Recognition of a HicB family protein by a helical minibinder

A tryptophan, the only one in the target, lay among small alanines on a helix of a bacterial HicB family protein. It marked the nonpolar part of a binding site that also took in a strand and several acidic side chains. All structures and outcomes here were computed rather than measured, with each effect judged by comparing predicted interfaces.

Target sequence: MKYAIVVAFSDEDEGYIATVPELPGCSAFGDTEEDAIKEVKIAASLWLSAATKAGRKAPEPIVEKQFKGRFPLRLPGDLRRKLELEAKRKGVSLNQLILQRIA

Starting minibinder, 75 residues: MSRRELRKLEFKIINFAAFGNPEIADEIKNTLSEEDVKELEAEFAKLIVKEIEDEDIREIILDTFENSVRIILGQ

Predicted complex (target, then binder):
């Protein structure tokens, strides 16, 4: 299975919850991390079967996606203004400033 | 039923839905009361409605789960 699996202990369930983020709502429980992982792979097969029956394509695994270098970034106006002013003061583009801060 | 017990039982039913293992069916059949079935199906439905936005995928998963329960109980 090429989808990501996230496993964490749940105090509420007194055991491990595994989820598959690329398959919304796909989760499973196990007494151990290993069991939770085994269980979520079974849940994923059922989820994908249901998606196919619903006429949906299987989500693309994020590790196989080819990300384009551009995407629209939505910023609150006040934050946009602050970043524009900082970029001007530093003599860099807004794009470069943002990359410097998140790297 | 405790939340832990509900989760384990949900998995066994999902496993049966995927593979049809008769040993799992026999195990579940001997441990479920009518009240347990109602609680289990209600809790699974709440989870699926909350977790899955796509109505068509949600309905198929719910139908598959409920159908598996009926098969396990010989209904």
């Amino acid at each position: 299975m090429k989808y990501a699996i996230v496993v964490a202990f749940s105090d509420e369930d007194e055991g491990y919850i595994a989820t598959v983020p690329e398959l919304p709502g796909c989760s499973a429980f196990g007494d151990t991390e290993e069991d939770a992982i085994k269980e979520v792979k079974i849940a994923a097969s059922l989820w994908l079967s249901a998606a196919t029956k619903a006429g949906r394509k299987a989500p693309e695994p994020i590790v196989e996606k080819q990300f384009k270098g551009r995407f629209p970034l939505r910023l609150p106006g006040d934050l946009r203004r602050k970043l524009e002013l900082e970029a001007k003061r530093k003599g860099v583009s807004l794009n470069q400033l943002i990359l410097q801060r998140i790297a | 039923m405790s939340r832990r017990e509900l989760r384990k039982l949900e998995f066994k039913i999902i496993n049966f839905a995927a593979f049809g293992n008769p040993e799992i069916a026999d195990e579940i059949k001997n441990t479920l009361s009518e009240e347990d079935v109602k609680e289990l199906e209600a809790e699974f439905a709440k989870l699926i409605v909350k977790e899955i936005e796509d109505e068509d995928i949600r309905e198929i998963i719910l139908d598959t789960f409920e159908n598996s329960v009926r098969i396990i109980l010989g209904q």

The binder's first helix presented R3, R4, R7 and K8 to the region around target E12, D13, F29 and D31. Its fourth helix laid I57, I60 and I61 across target W47 and its neighbours, while binder D54 and D56 paired with target R56. This design was the first running best.

Trial 1 combined R7→D, F11→Y and I60→R. Binder R7 had rested on target F29, F11 on target E39 and I42, and I60 on target A50, K53 and A54. The variant behaved in prediction as a severely compromised binder and was dropped. It could not be placed reliably on the target. An aspartate near an acidic loop and an arginine near target K53 may both have been repelled.

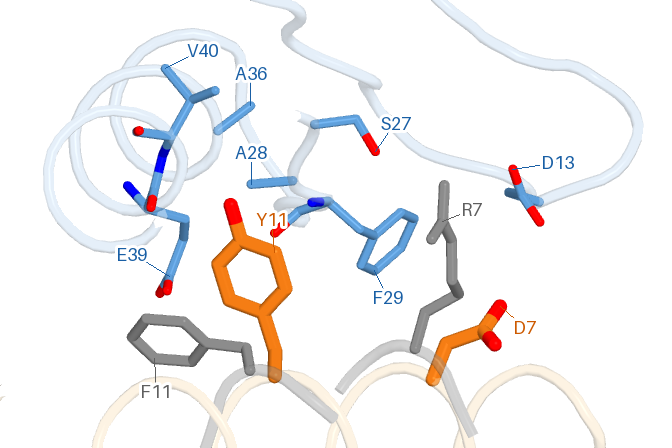
Binder F11→Y and R7→D overlaid on the earlier pose near target D13, F29 and E39, with old side chains gray, new ones orange and target residues blue. The close-ups each come from a single predicted structure, whose polar contacts are dashed; the description keeps to bonds found in a majority of the models.

Trial 2 made the loop replacements K50→S and E51→G. Binder K50 had no lasting contact, and E51 only grazed target P24 and G25. The variant was predicted to be a better binder than the running best, and took its place. G51 formed a backbone-to-backbone hydrogen bond with target G25, S50 stayed free, and binder F11 shifted from target E39 to S27 and F29. Glycine's flexibility may have let the backbones meet, although its effect was not separated from the serine's.

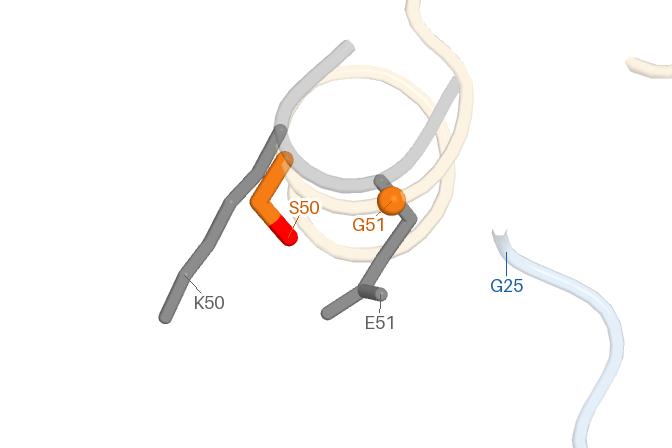
Binder E51→G and K50→S beside target G25.

Trial 3 paired R4→L with I57→V. Binder R4 had formed a salt bridge with target D31, hydrogen-bonded to the E14 backbone and leaned on F29; binder I57 had touched target W47, A51 and R56. Computed against the running best, the outcome was negative for binding. No dependable complex emerged. Leucine could not supply arginine's polar interactions, and the shorter valine may have filled less space beside the tryptophan.

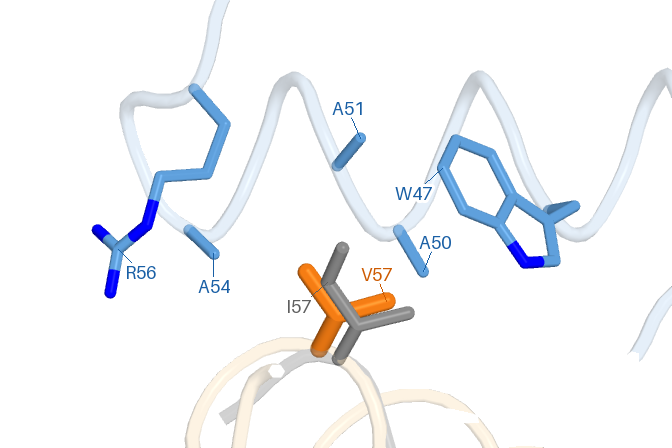
Binder I57→V near target W47, A51 and R56.

Trial 4 introduced I52→F and D56→A. Binder I52 had lain against target G25, and D56 had paired with target R56. Set against the running best, the variant's predicted binding was inferior. F52 reached target W47 as well as G25, but A56 only brushed target A54 and R56. The aromatic contact perhaps failed to repay the lost salt bridge.

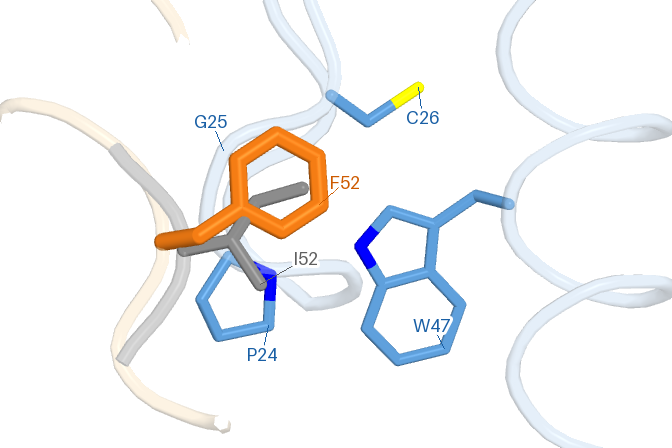
Binder I52→F near target G25 and W47.

Trial 5 combined F11→Y, A17→P and I60→T. Binder F11 had covered target S27, A28 and F29, A17 had skimmed target L46, and I60 had met target A50, K53 and A54. Upon these replacements, the complex was expected to form far less readily. Its geometry was uncertain. Proline, lacking a backbone amide hydrogen, may have disturbed the first helix, though either companion could have contributed.

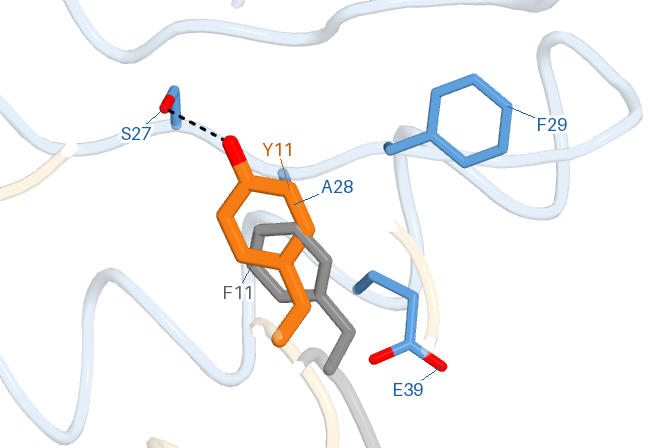
Binder F11→Y near target S27, A28, F29 and E39.

Trial 6 made R3→Y, I57→M and I60→K. Binder R3 had formed salt bridges with target E12 and D13, while the isoleucines had covered the target between W47 and R56. As far as modelled binding went, the set was strongly detrimental. No trustworthy arrangement was found. Plausibly, it removed positive charge where the target was acidic and added it where the target was basic.

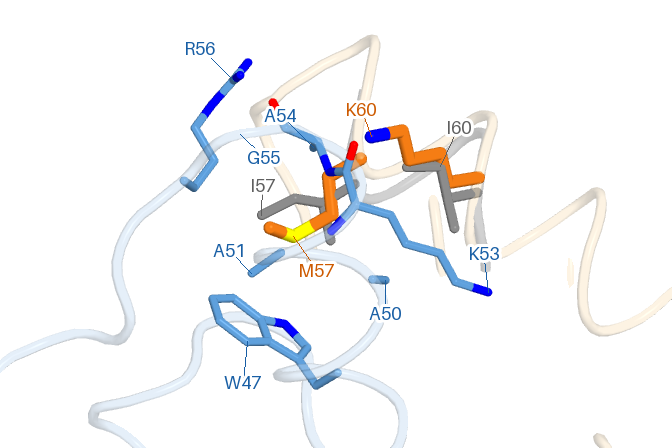
Binder I57→M and I60→K overlaid on the earlier pose near target W47, K53 and R56.

Trial 7 brought I14→Q, F19→T and G51→E. Binder I14 had touched target L46, F19 had touched target I42, and G51 had bonded to the target backbone at G25. The variant behaved in prediction as a binder equivalent to the running best and was not kept. Q14 still reached target L46, T19 had no steady partner, and E51 rested on target G25 without the hydrogen bond, while binder I52 lost its contact there. Unless the replacements offset one another, neither that bond nor the ring at position 19 was essential.

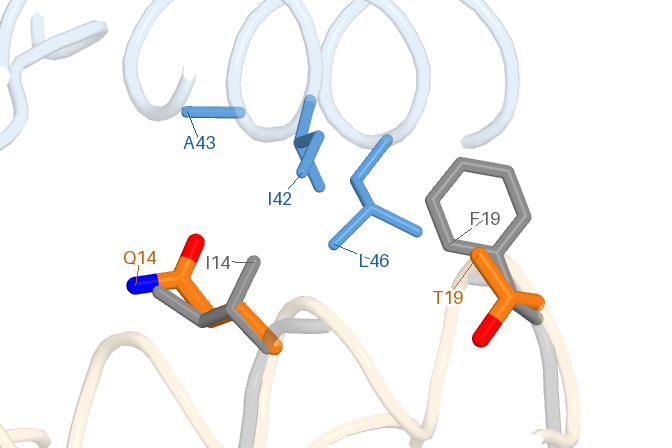
Binder I14→Q and F19→T near target I42, A43 and L46.

Trial 8 placed E43→D and T64→E at binder positions without sustained target contact. The variant was predicted to be about as good a binder as the running best, which stood. E64 gained a salt bridge with target K53, while binder I14 left target L46. The gain and loss may have cancelled, or the ion pair may have been worth little in competition with water.

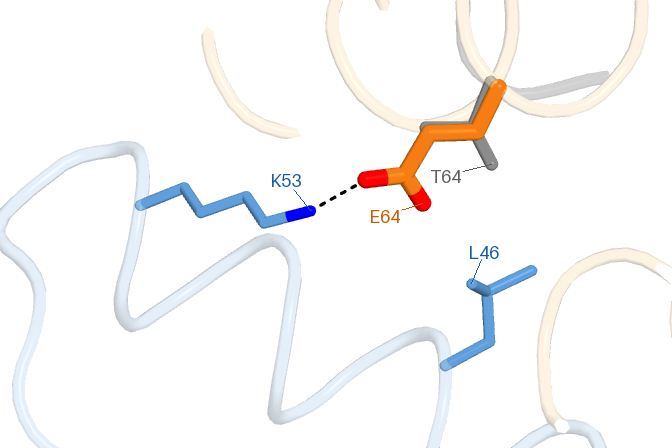
Binder T64→E near target L46 and K53.

Trial 9 joined R4→K to I60→T. Binder R4 had engaged target E14, F29 and D31, and I60 target A50, K53 and A54. The computed comparison with the running best came out negative for binding. The binder's placement was unresolved. Lysine kept the charge but lacked arginine's flat hydrogen-bonding group, and threonine offered less nonpolar surface; either could have mattered.

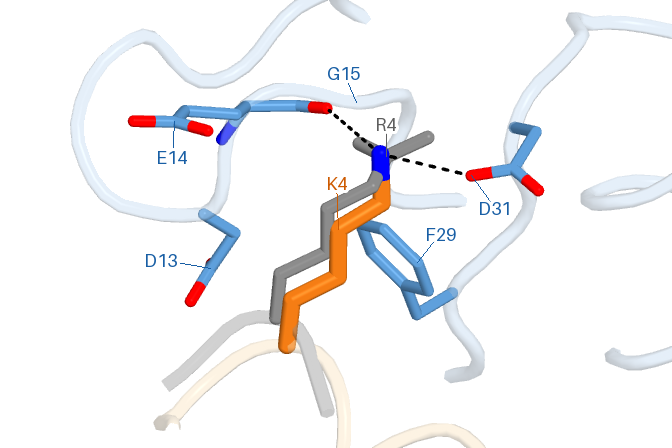
Binder R4→K near target E14, F29 and D31.

Trial 10 changed the same binder residues, with the same prior contacts, through R4→N and I60→Y. When the variant was set against the running best, its modelled binding was inferior. N4 kept target F29 and hydrogen-bonded to the D13 backbone, but made no salt bridge with D31. Y60 retained isoleucine's partners and added a hydrogen bond to the backbone of target K53. The lost ion pair was thus a plausible cause, although tyrosine's bulk could not be cleared.

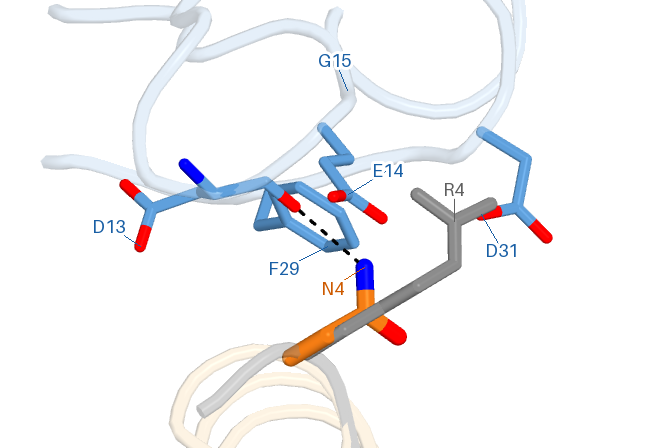
Binder R4→N near target D13, F29 and D31.

Trial 11 combined R4→Y, R7→N and G51→H. Binder R4 and R7 had flanked target F29 while pairing with D31 and D13, respectively, and binder G51 had bonded to target G25. With these replacements, the complex was predicted to form much less readily. No contacts could be assigned with confidence, but removing both arginines probably weakened attraction to the acidic patch.

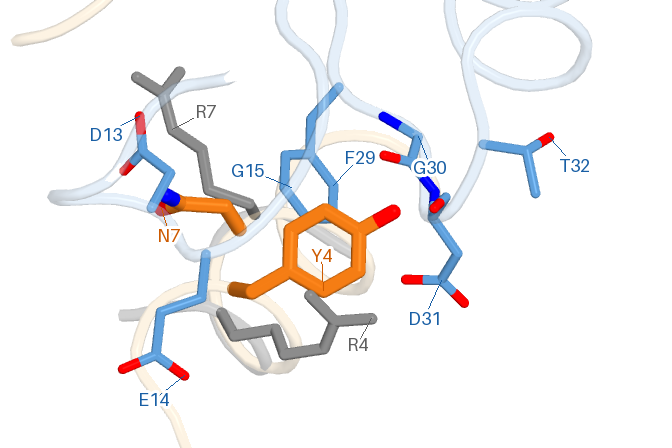
Binder R4→Y and R7→N overlaid on the earlier pose near target D13, F29 and D31.

Trial 12 made R7→K, L47→R and D54→I. Binder R7 had engaged target D13 and F29, L47 had no regular partner, and D54 had paired with target R56. For predicted binding, the combination was highly detrimental. It yielded no reliable bound structure. Isoleucine could not pair with an arginine, and lysine may have been a poorer match for the phenylalanine ring.

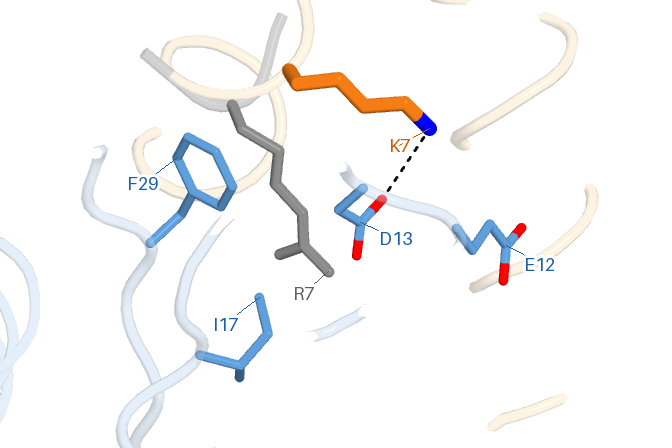
Binder R7→K near target D13 and F29.

Trial 13 introduced I14→M, N15→R and I48→Q. Binder I14 had rested on target L46, N15 had scarcely reached target E39 and I42, and I48 had made no stable contact. The variant behaved in prediction as an improved binder and became the running best. M14 spanned target A43 and L46, R15 formed a salt bridge with target E39 while lying on I42, and Q48 hydrogen-bonded to the backbone of target S27. Binder F11 moved from target S27 to E39 and binder I52 reached target W47, while binder R3 and K8 lost some packing. The new polar pairings probably helped, but no replacement could be credited alone.

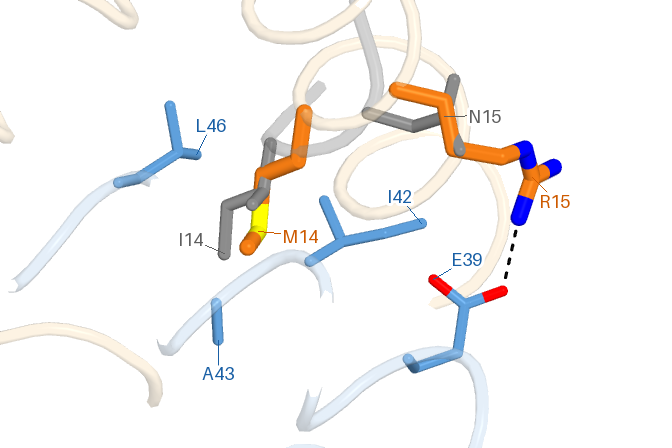
Binder I14→M and N15→R near target E39, I42, A43 and L46.

Trial 14 paired K46→E with I60→A. Binder K46 had no persistent contact, whereas I60 had covered target A50, K53 and A54. The variant was modelled as a worse binder than the running best. A60 reached only target A50 and E46 remained free, although binder I57 gained target R56. Reduced packing at position 60 seemed the likelier cause, with the charge reversal also possible.

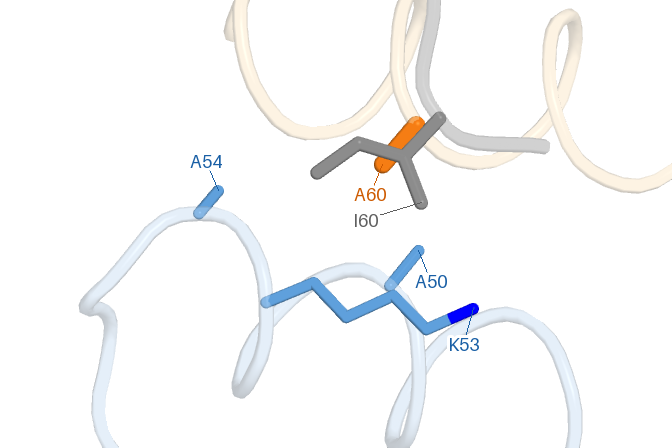
Binder I60→A near target A50, K53 and A54.

Trial 15 made F11→N and F19→T. Binder F11 had lain on target F29 and E39, and F19 on target I42. Computed against the running best, the outcome was strongly positive for binding, and both replacements were carried forward. N11 hydrogen-bonded to the backbone of target F29 and still touched E39, while T19 had no steady contact. Binder R3, K8 and A17 settled against target D13, F29 and L46, respectively. A small amide may have suited the strand's exposed backbone better than a ring did. The earlier appearance of F19→T in a neutral variant pointed toward N11 without isolating it.

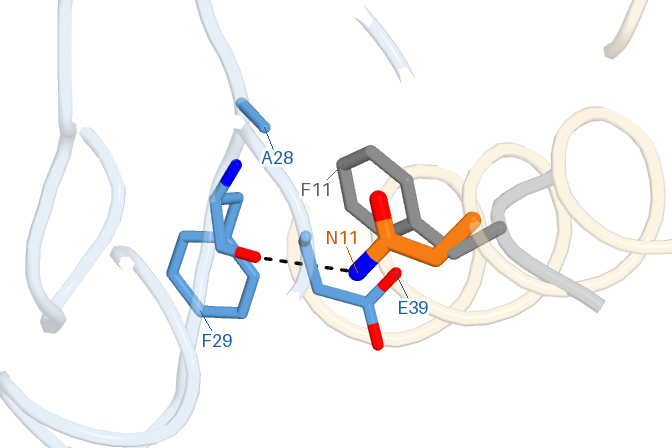
Binder F11→N near target A28, F29 and E39.

Trial 16 placed V37→I and N67→K at binder positions with no lasting hold on the target. Set against the running best, the variant's predicted binding was indistinguishable, and it was not retained. Binder R4 gained packing on target F29, but neither new side chain engaged the target, which probably explained the lack of effect.

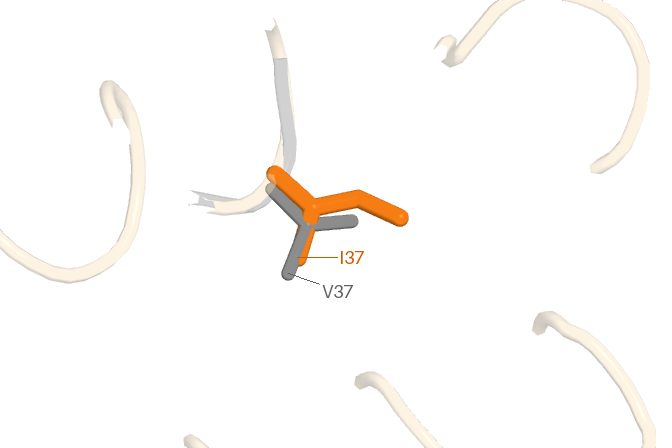
Binder V37→I, with no target residue close enough to be drawn.

Trial 17 combined L6→I, I13→F and V69→I, again at binder positions without steady target contact. Upon these replacements, the complex was expected to form less readily. The new residues found no partners, while binder R4, R7 and M14 gained packing. The contacts did not explain the decline.

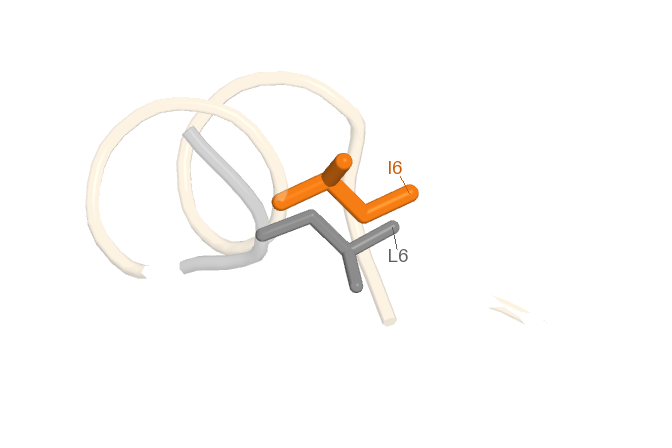
Binder L6→I, with no target residue near enough to appear.

Trial 18 joined A17→Y to I60→T. Binder A17 had touched target L46, and I60 target A50, K53 and A54. As far as predicted binding went, the pair was detrimental. Y17 stayed on target L46, but T60 no longer reached target A54. Binder T64 gained contact with target L46 as binder A18 lost it, and binder I57 gained target R56. Thinner packing at position 60 or crowding by the tyrosine may have been responsible.

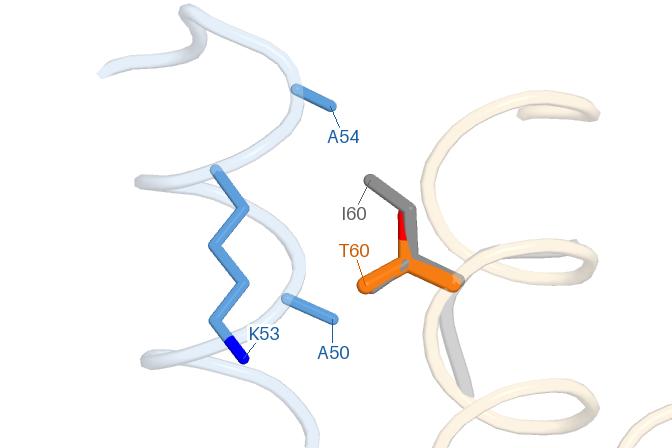
Binder I60→T near target A50, K53 and A54.

The overall best was the design from trial 15, which had a confidently modelled interface and was predicted to bind far better than the start. It carried F11→N, I14→M, N15→R, F19→T, I48→Q, K50→S and E51→G.

Final sequence: MSRRELRKLENKIMRFAATGNPEIADEIKNTLSEEDVKELEAEFAKLQVSGIEDEDIREIILDTFENSVRIILGQ

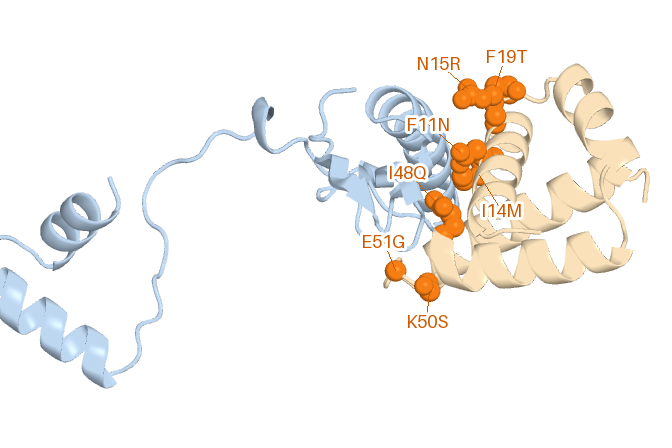
The whole final complex, with the target pale blue, the binder pale orange and side chains that differ from the start as orange spheres.

The predictions favored a binder that matched each part of the site in kind. Positive side chains at binder positions 3, 4, 7, 8 and 15, arginine at all but position 8, answered target E12, D13, D31 and E39. Amides at binder positions 11 and 48 bonded to the target backbone at F29 and S27. Isoleucines at binder positions 52, 57, 60 and 61 covered target W47 and the nearby alanines, binder M14, A17 and A18 surrounded target L46, and binder D54 and D56 paired with target R56. Position 19 needed no aromatic ring.

The predictions disfavored variants that replaced binder R3, R4 or R7, removed either of those aspartates, put proline in the first helix, or exchanged I57 or I60 for any residue tried. Because these replacements always came with others, the cautions were firmest where the pattern recurred most, at binder R4, R7 and I60.